# Designing a minibinder for an Actinomycetota protein-tyrosine-phosphatase

Target protein-tyrosine-phosphatase: MPISVLFVCMGNHCRSPAAQAVAQHEAAKQGFHHVVFDSAGTTGHHRGDHPHPLAAAEGARRGYRVNHIGRLIHPDDFARFDLIVAMDSYNIDDLRRLGGSIDQRGGFYRTVEPEQLQLLRRWDPYGMPGDEEIADPWGKGPAAYREMFDVIERCIPPMVEHLAWLMSETV

Starting binder: SMNLDFLSGAELAEAERLIQAVWEERDEREALRLFLEAFDYIWSRIPPEKLRNPDGEPFDPEELAAFRRHFRLRLGLWISDGR

Computed backbone of the complex, before any changes:
Amino acid sequence: MPISVLFVCMGNHCRSPAAQAVAQHEAAKQGFHHVVFDSAGTTGHHRGDHPHPLAAAEGARRGYRVNHIGRLIHPDDFARFDLIVAMDSYNIDDLRRLGGSIDQRGGFYRTVEPEQLQLLRRWDPYGMPGDEEIADPWGKGPAAYREMFDVIERCIPPMVEHLAWLMSETV
Amino acid sequence: SMNLDFLSGAELAEAERLIQAVWEERDEREALRLFLEAFDYIWSRIPPEKLRNPDGEPFDPEELAAFRRHFRLRLGLWISDGR
């Protein structure tokens, strides 16, 4: 019974596909196999699109396959995923609005709770108050994509370790 | 934040004691054991009326297992936030 994690950003084009790729790689590296990852956008602008070329290129340079095809978040995602991990506070605000409008007709996980919605950067060892978001690199040069991956790579290993620990069995 | 209002005052005090023990434990393996103890204590006290699907029917075994997994994950993240 794997846990399920959905990464969310606005377009599902840069940040959340990168986070998904890094998380899949890291979970395999740590031997944590009882987890599945997906990603989605709060808007549909890149539905059906491959990830941004700069995100894919920087991912490849680091050994990741960033190949998720963009999709819009669906109402069923709030019932399907144990955890929804957003990149910034705008994503959180959008998710709360979308989840709230579904709540009266959702599954047995009908309410978007704070514990379901998380900022990825909560797991950043270098995170500080006021610096808890991952900036949108869209429309910026390769340096912004390097910075995006640097932050994602700081957050994902501790996140995977934490989830693995929480779902462990004692001997 | 996690809603534990279904616990009596005595049950909430005991749940808080168990959670405090998790916060204080430095050994990861022992902290996991204490977390599972806290989880089992709280989980076993969830009233049956909260274990229902949107149609108002009791969870079937698959739904209950999914809810238990979700509750364990949410509780653990909440406990971690309190440290």

All structures and outcomes here are computed predictions, untested by experiment.

## Binder helix 3 and its surroundings

Is the S1K/R68W/H70K variant worse at binding the target than the starting design? Yes, it is predicted to be far worse. Originally, binder S1 grazes target E115, H70 grazes target D82 and Y109, and R68 has no stable partner. The variant cannot be placed reliably, and such light contacts do not explain so large a loss.

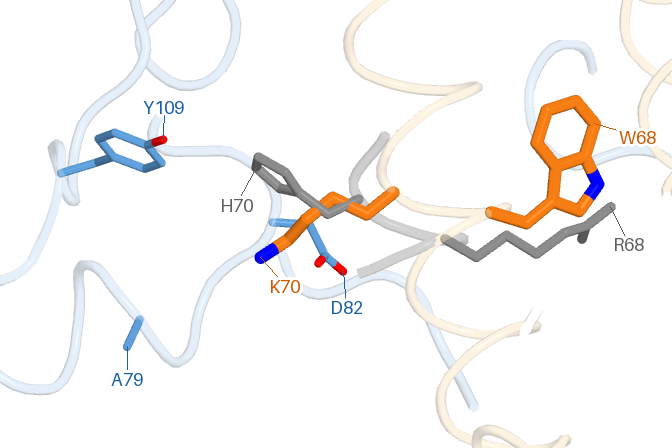
H70K and R68W near target A79, D82 and Y109, with old side chains gray, new ones orange and target residues blue. The close-ups each come from a single predicted structure, whose polar contacts are dashed; only those that persist from model to model count as bonds in the text.

Does the L32F/R69E/L73K variant gain or lose affinity? It loses a great deal of predicted affinity and has no dependable binding pose. Beforehand, binder L32 rests on target W165, S168 and T170, R69 forms a salt bridge with target D82, and L73 lies against target D82 and M167. Reversing the charge at 69 could repel that aspartate, and lysine at 73 may be costly to bury, but their effects are not separated.

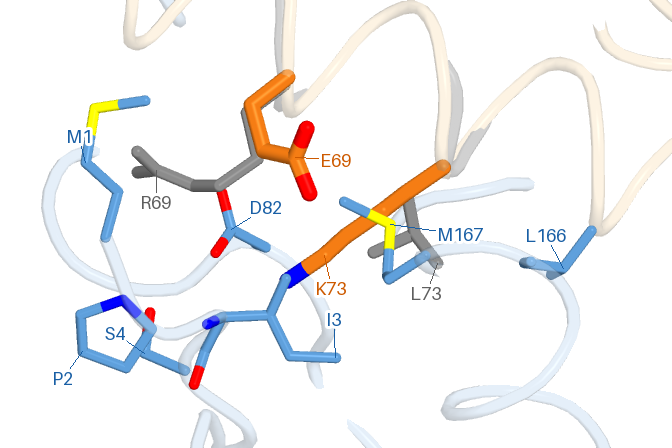
L73K and R69E, laid onto the earlier design's pose, near target I3, D82 and M167.

Should L77I/W78R/S80Q be avoided? Yes, predicted binding drops. Binder I77 keeps leucine's contact with target L83 but loses Q118 and L166. Binder Q80 packs against target H162 where serine makes a hydrogen bond, and R78 only brushes target E115. The salt bridge from binder R74 to target E113 also disappears, so several losses may add up.

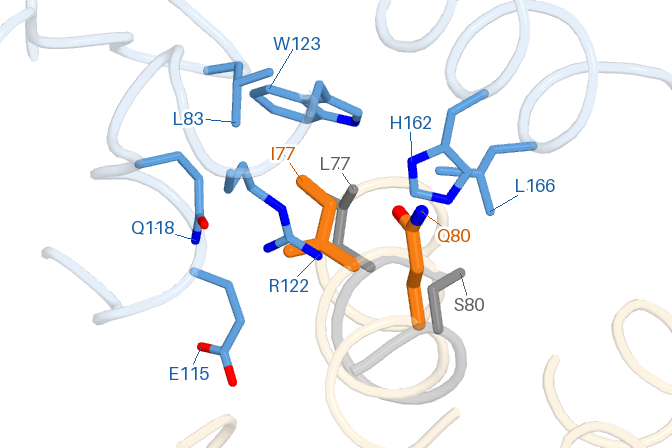
L77I and S80Q near target L83, Q118, H162 and L166.

Does L73F make the binder stick better to the target? No, modelled binding is worse. Leucine fits against target D82 and M167, whereas phenylalanine leaves the binder's placement uncertain. The rigid ring may be too bulky here. The starting design remains the running best.

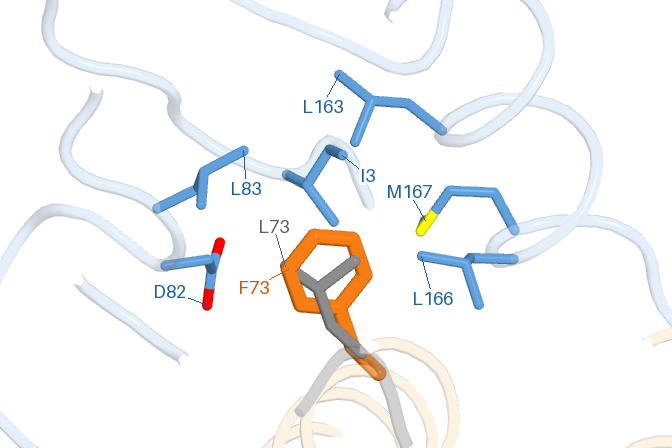
L73F among target I3, D82, L83, L166 and M167.

## Binder helix 2 and the target's tail

What does L32K do to the interaction? It is predicted to tighten it, and the variant becomes the running best. Like leucine, lysine lies against target W165 and S168, but it also hydrogen-bonds to their backbones and touches target V171 in place of T170. Its carbon chain probably preserves packing while its amine reaches exposed carbonyls. The gain comes even though binder R69 loses its salt bridge to target D82.

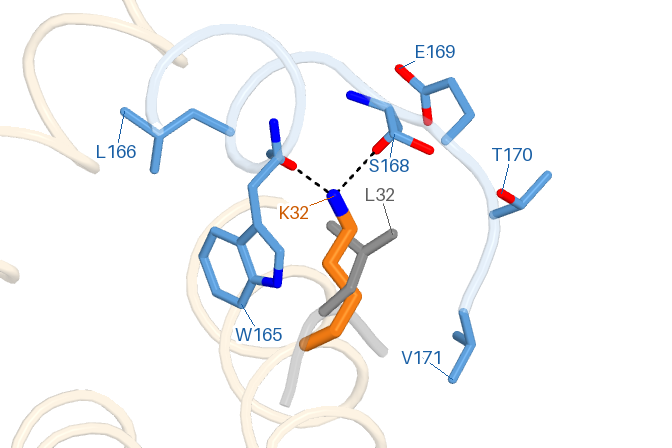
L32K beside target W165, S168, T170 and V171.

Is D40H likely to make the binder stickier? No, predicted binding is about the same. Neither aspartate nor histidine makes a lasting target contact, which probably explains why removing the charge matters little. The substitution is not kept.

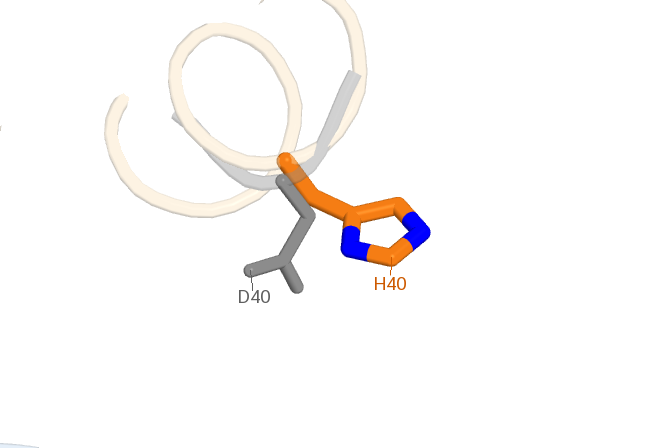
D40H, with no target residue close enough to be drawn.

## Along binder helix 3

Is the K50V/G76F/L77Y variant worse at binding than the running best? Yes, it is predicted to be worse. Binder V50 gives up a faint touch on target F108. Binder F76 adds packing on target H162, W165 and L166, while Y77 leaves target L166 for E115, R122 and a hydrogen bond to H162. Binder F35 also loses target W165, so the new rings may disturb a better existing fit.

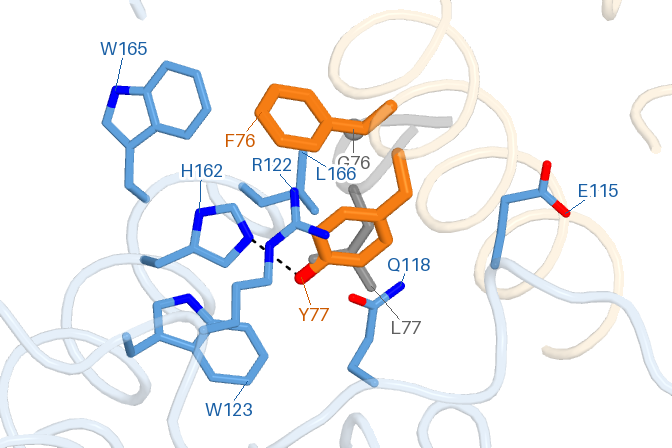
L77Y and G76F near target E115, R122, H162, W165 and L166.

Does the H70R/R74A/D81S variant gain or lose affinity? It gains predicted affinity, and all three substitutions are carried forward. Binder H70 hydrogen-bonds to target D82; the longer, charged R70 forms a salt bridge with it and bonds to the backbone of target A79. Binder A74 sits against target V112 and E115, giving up arginine's salt bridge to target E113, and S81 gives up aspartate's bridge to target R122. The contacts at 70 plausibly outweigh these losses, though no variant isolates them.

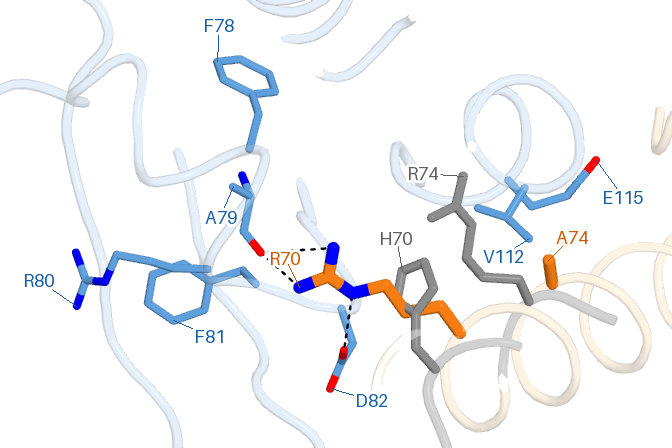
H70R and R74A near target A79, D82, V112 and E115.

## Around the target's C-terminal helix

Should F35L be avoided? Not necessarily; it is predicted to be neutral. Phenylalanine spans target W165 and L166, while leucine reaches only W165. A smaller hydrophobic side chain seems adequate, but the running best keeps F35.

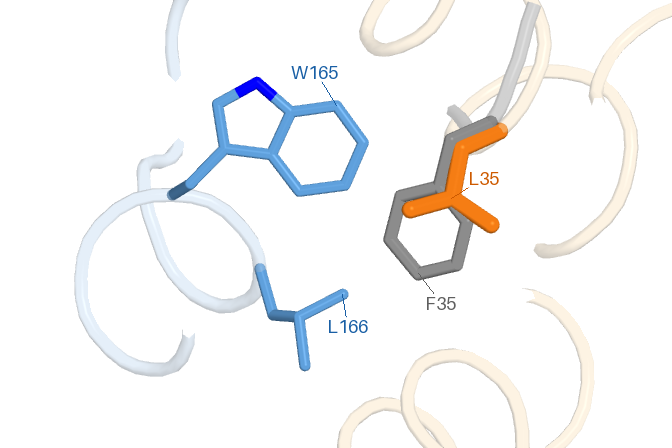
F35L beside target W165 and L166.

Does L77N make the binder stick better? No, computed binding is far worse. Leucine packs against target Q118 and L166. Asparagine instead hydrogen-bonds to target H162 and, through its backbone, to target R122. These bonds apparently cannot replace leucine's nonpolar packing.

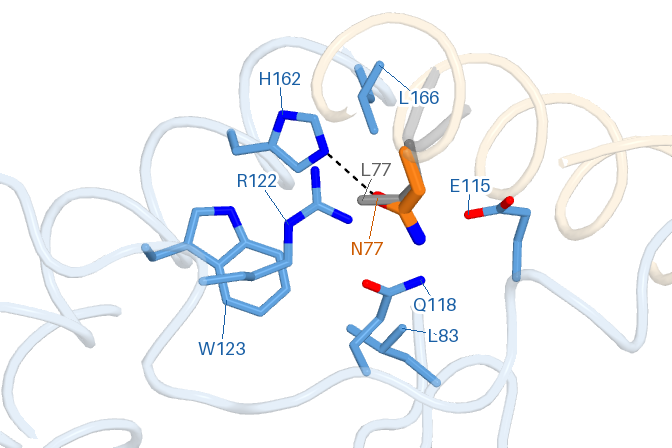
L77N near target Q118, R122, H162 and L166.

What does K32R do to the interaction? Nothing notable; it is predicted to hold. Arginine retains the hydrogen bonds to the backbones of target W165 and S168 and adds one to T170, but loses packing on target S168 and V171. Either long, positive hydrogen-bond donor seems to suit the site. Binder K32 stays.

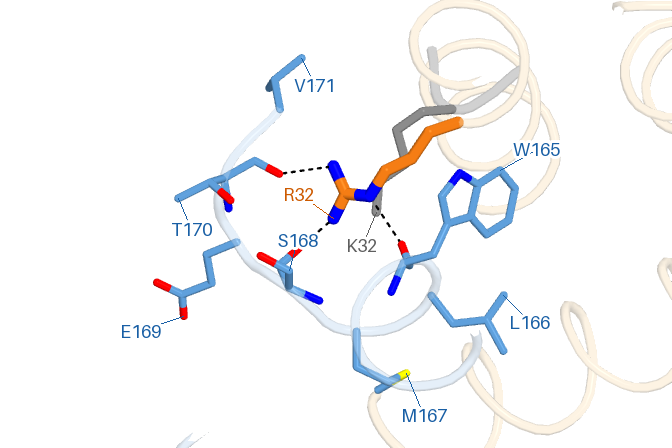
K32R beside target W165, S168, T170 and V171.

## Target F108 to E115 and the rest of the binding face

Is S1K likely to make the binder stickier? No, binding is expected to be about unchanged, and S1 stays. Both residues bond to target E115 through their own backbone, so the side chain probably matters little. This hints that the earlier S1K/R68W/H70K loss arises at 68 or 70, although the surrounding design differs.

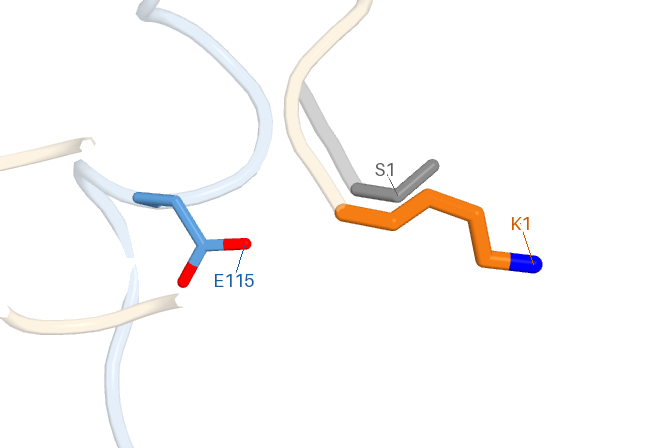
S1K beside target E115.

Is the K32M/F59Y/R72D variant worse at binding than the running best? Yes, it is predicted to be far worse. Binder M32 still touches target W165 but lacks lysine's hydrogen bonds. Binder R72 bonds to the backbones of target L166 and S168 and pairs with target E169; the short, negative D72 does neither. Binder position 59 keeps its contact with target Y109. Losing donors to the target's tail is the likely cause, though the blame cannot be divided.

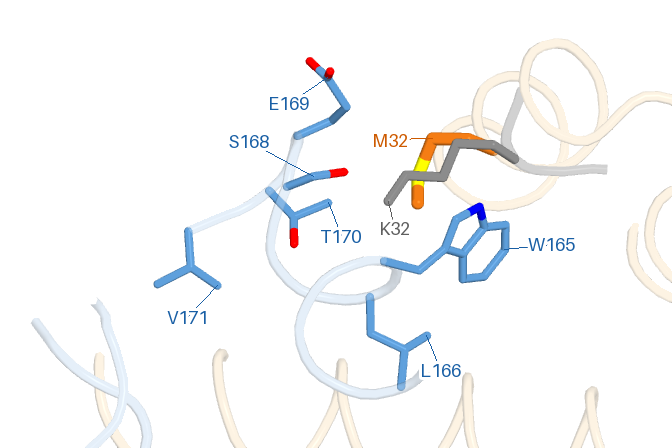
K32M beside target W165, S168 and V171.

Does the I46V/A74R/W78F variant gain or lose affinity? It loses predicted affinity. The shorter binder V46 no longer reaches target F108, R74 keeps target E115 but loses V112, and F78 touches target E115 as tryptophan does. Binder F6 and K50 also leave target F108, and binder F59 leaves target Y109, suggesting that this hydrophobic patch is less well covered.

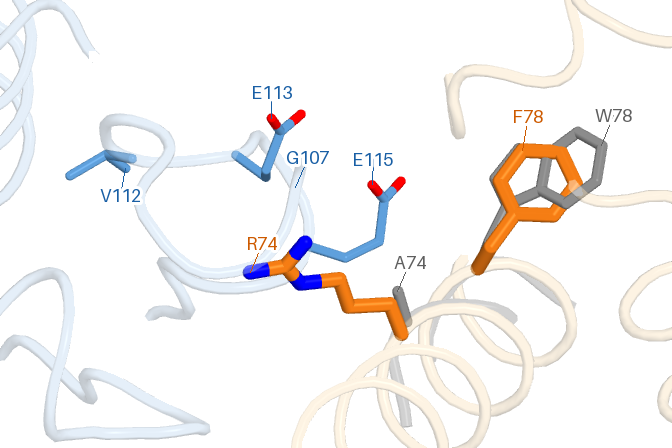
A74R and W78F near target V112, E113 and E115.

Should F6Y be avoided? Not necessarily; its modelled effect is neutral. Both rings rest on target F108, and the added hydroxyl seems to contribute little. Binder L77 picks up target W123 without a clear benefit. The running best keeps F6.

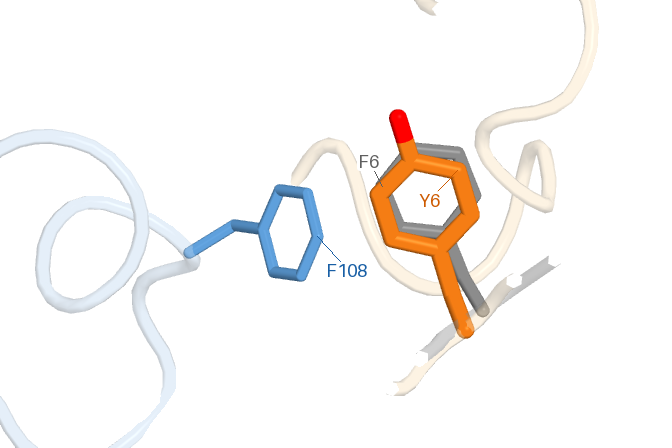
F6Y beside target F108.

Does L4F/W23R/W78M make the binder stick better? Yes, predicted binding improves, and this variant becomes the running best. Binder positions 4 and 23 have no stable target contact before or after, and M78 lies against target E115 as tryptophan does. Binder L77 gains target W123, but that also happens with the neutral F6Y. The contacts do not explain this gain.

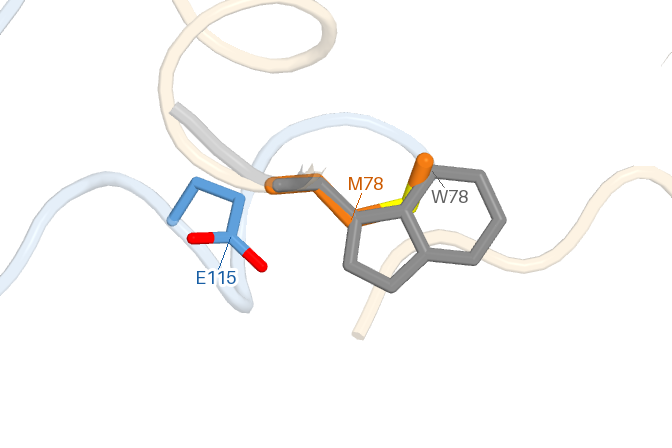
W78M beside target E115.

What does K32L/L36M/L77E do to the interaction? It is predicted to loosen it greatly, leaving no reliable pose. Leucine at binder position 32 cannot make lysine's bonds to the backbones of target W165 and S168. Binder E77 puts a charge where leucine packs against target Q118, W123 and L166. Both are likelier causes than the change to binder L36, which only skims the target's tail.

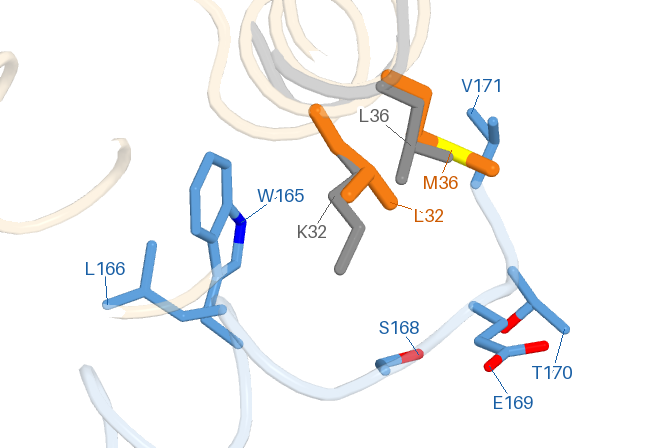
K32L and L36M, laid onto the earlier design's pose, near target W165, S168, E169 and V171.

## The whole interface

The overall best design carries L4F, W23R, L32K, H70R, R74A, W78M and D81S. It is predicted to bind far better than the start, with a confidently modelled interface.

Its sequence: SMNFDFLSGAELAEAERLIQAVREERDEREAKRLFLEAFDYIWSRIPPEKLRNPDGEPFDPEELAAFRRRFRLALGLMISSGR

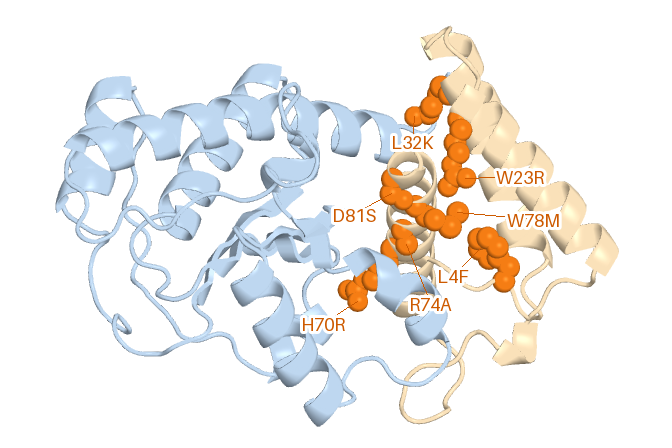
The final complex, with the target pale blue, the binder pale orange and side chains that differ from the start as orange spheres.

The predictions favor long, positive hydrogen-bond donors facing the target's tail: lysine or arginine at binder position 32, and probably arginine at 72. Target D82 also appears to suit arginine, pairing with binder R69 and R70.

They also favor well-fitted nonpolar side chains. Leucine is preferred at binder positions 73 and 77, while phenylalanine or leucine serves at 35 against target W165. Binder F6, I46, F59, F67 and the small A74 help cover target F108, Y109 and V112.

The clearest substitutions to avoid are L77N and L73F, each predicted to weaken binding alone. Combined variants also argue, less directly, against negative charges at binder positions 69, 72 and 77, paired aromatic rings at 76 and 77, and changes that uncover target F108.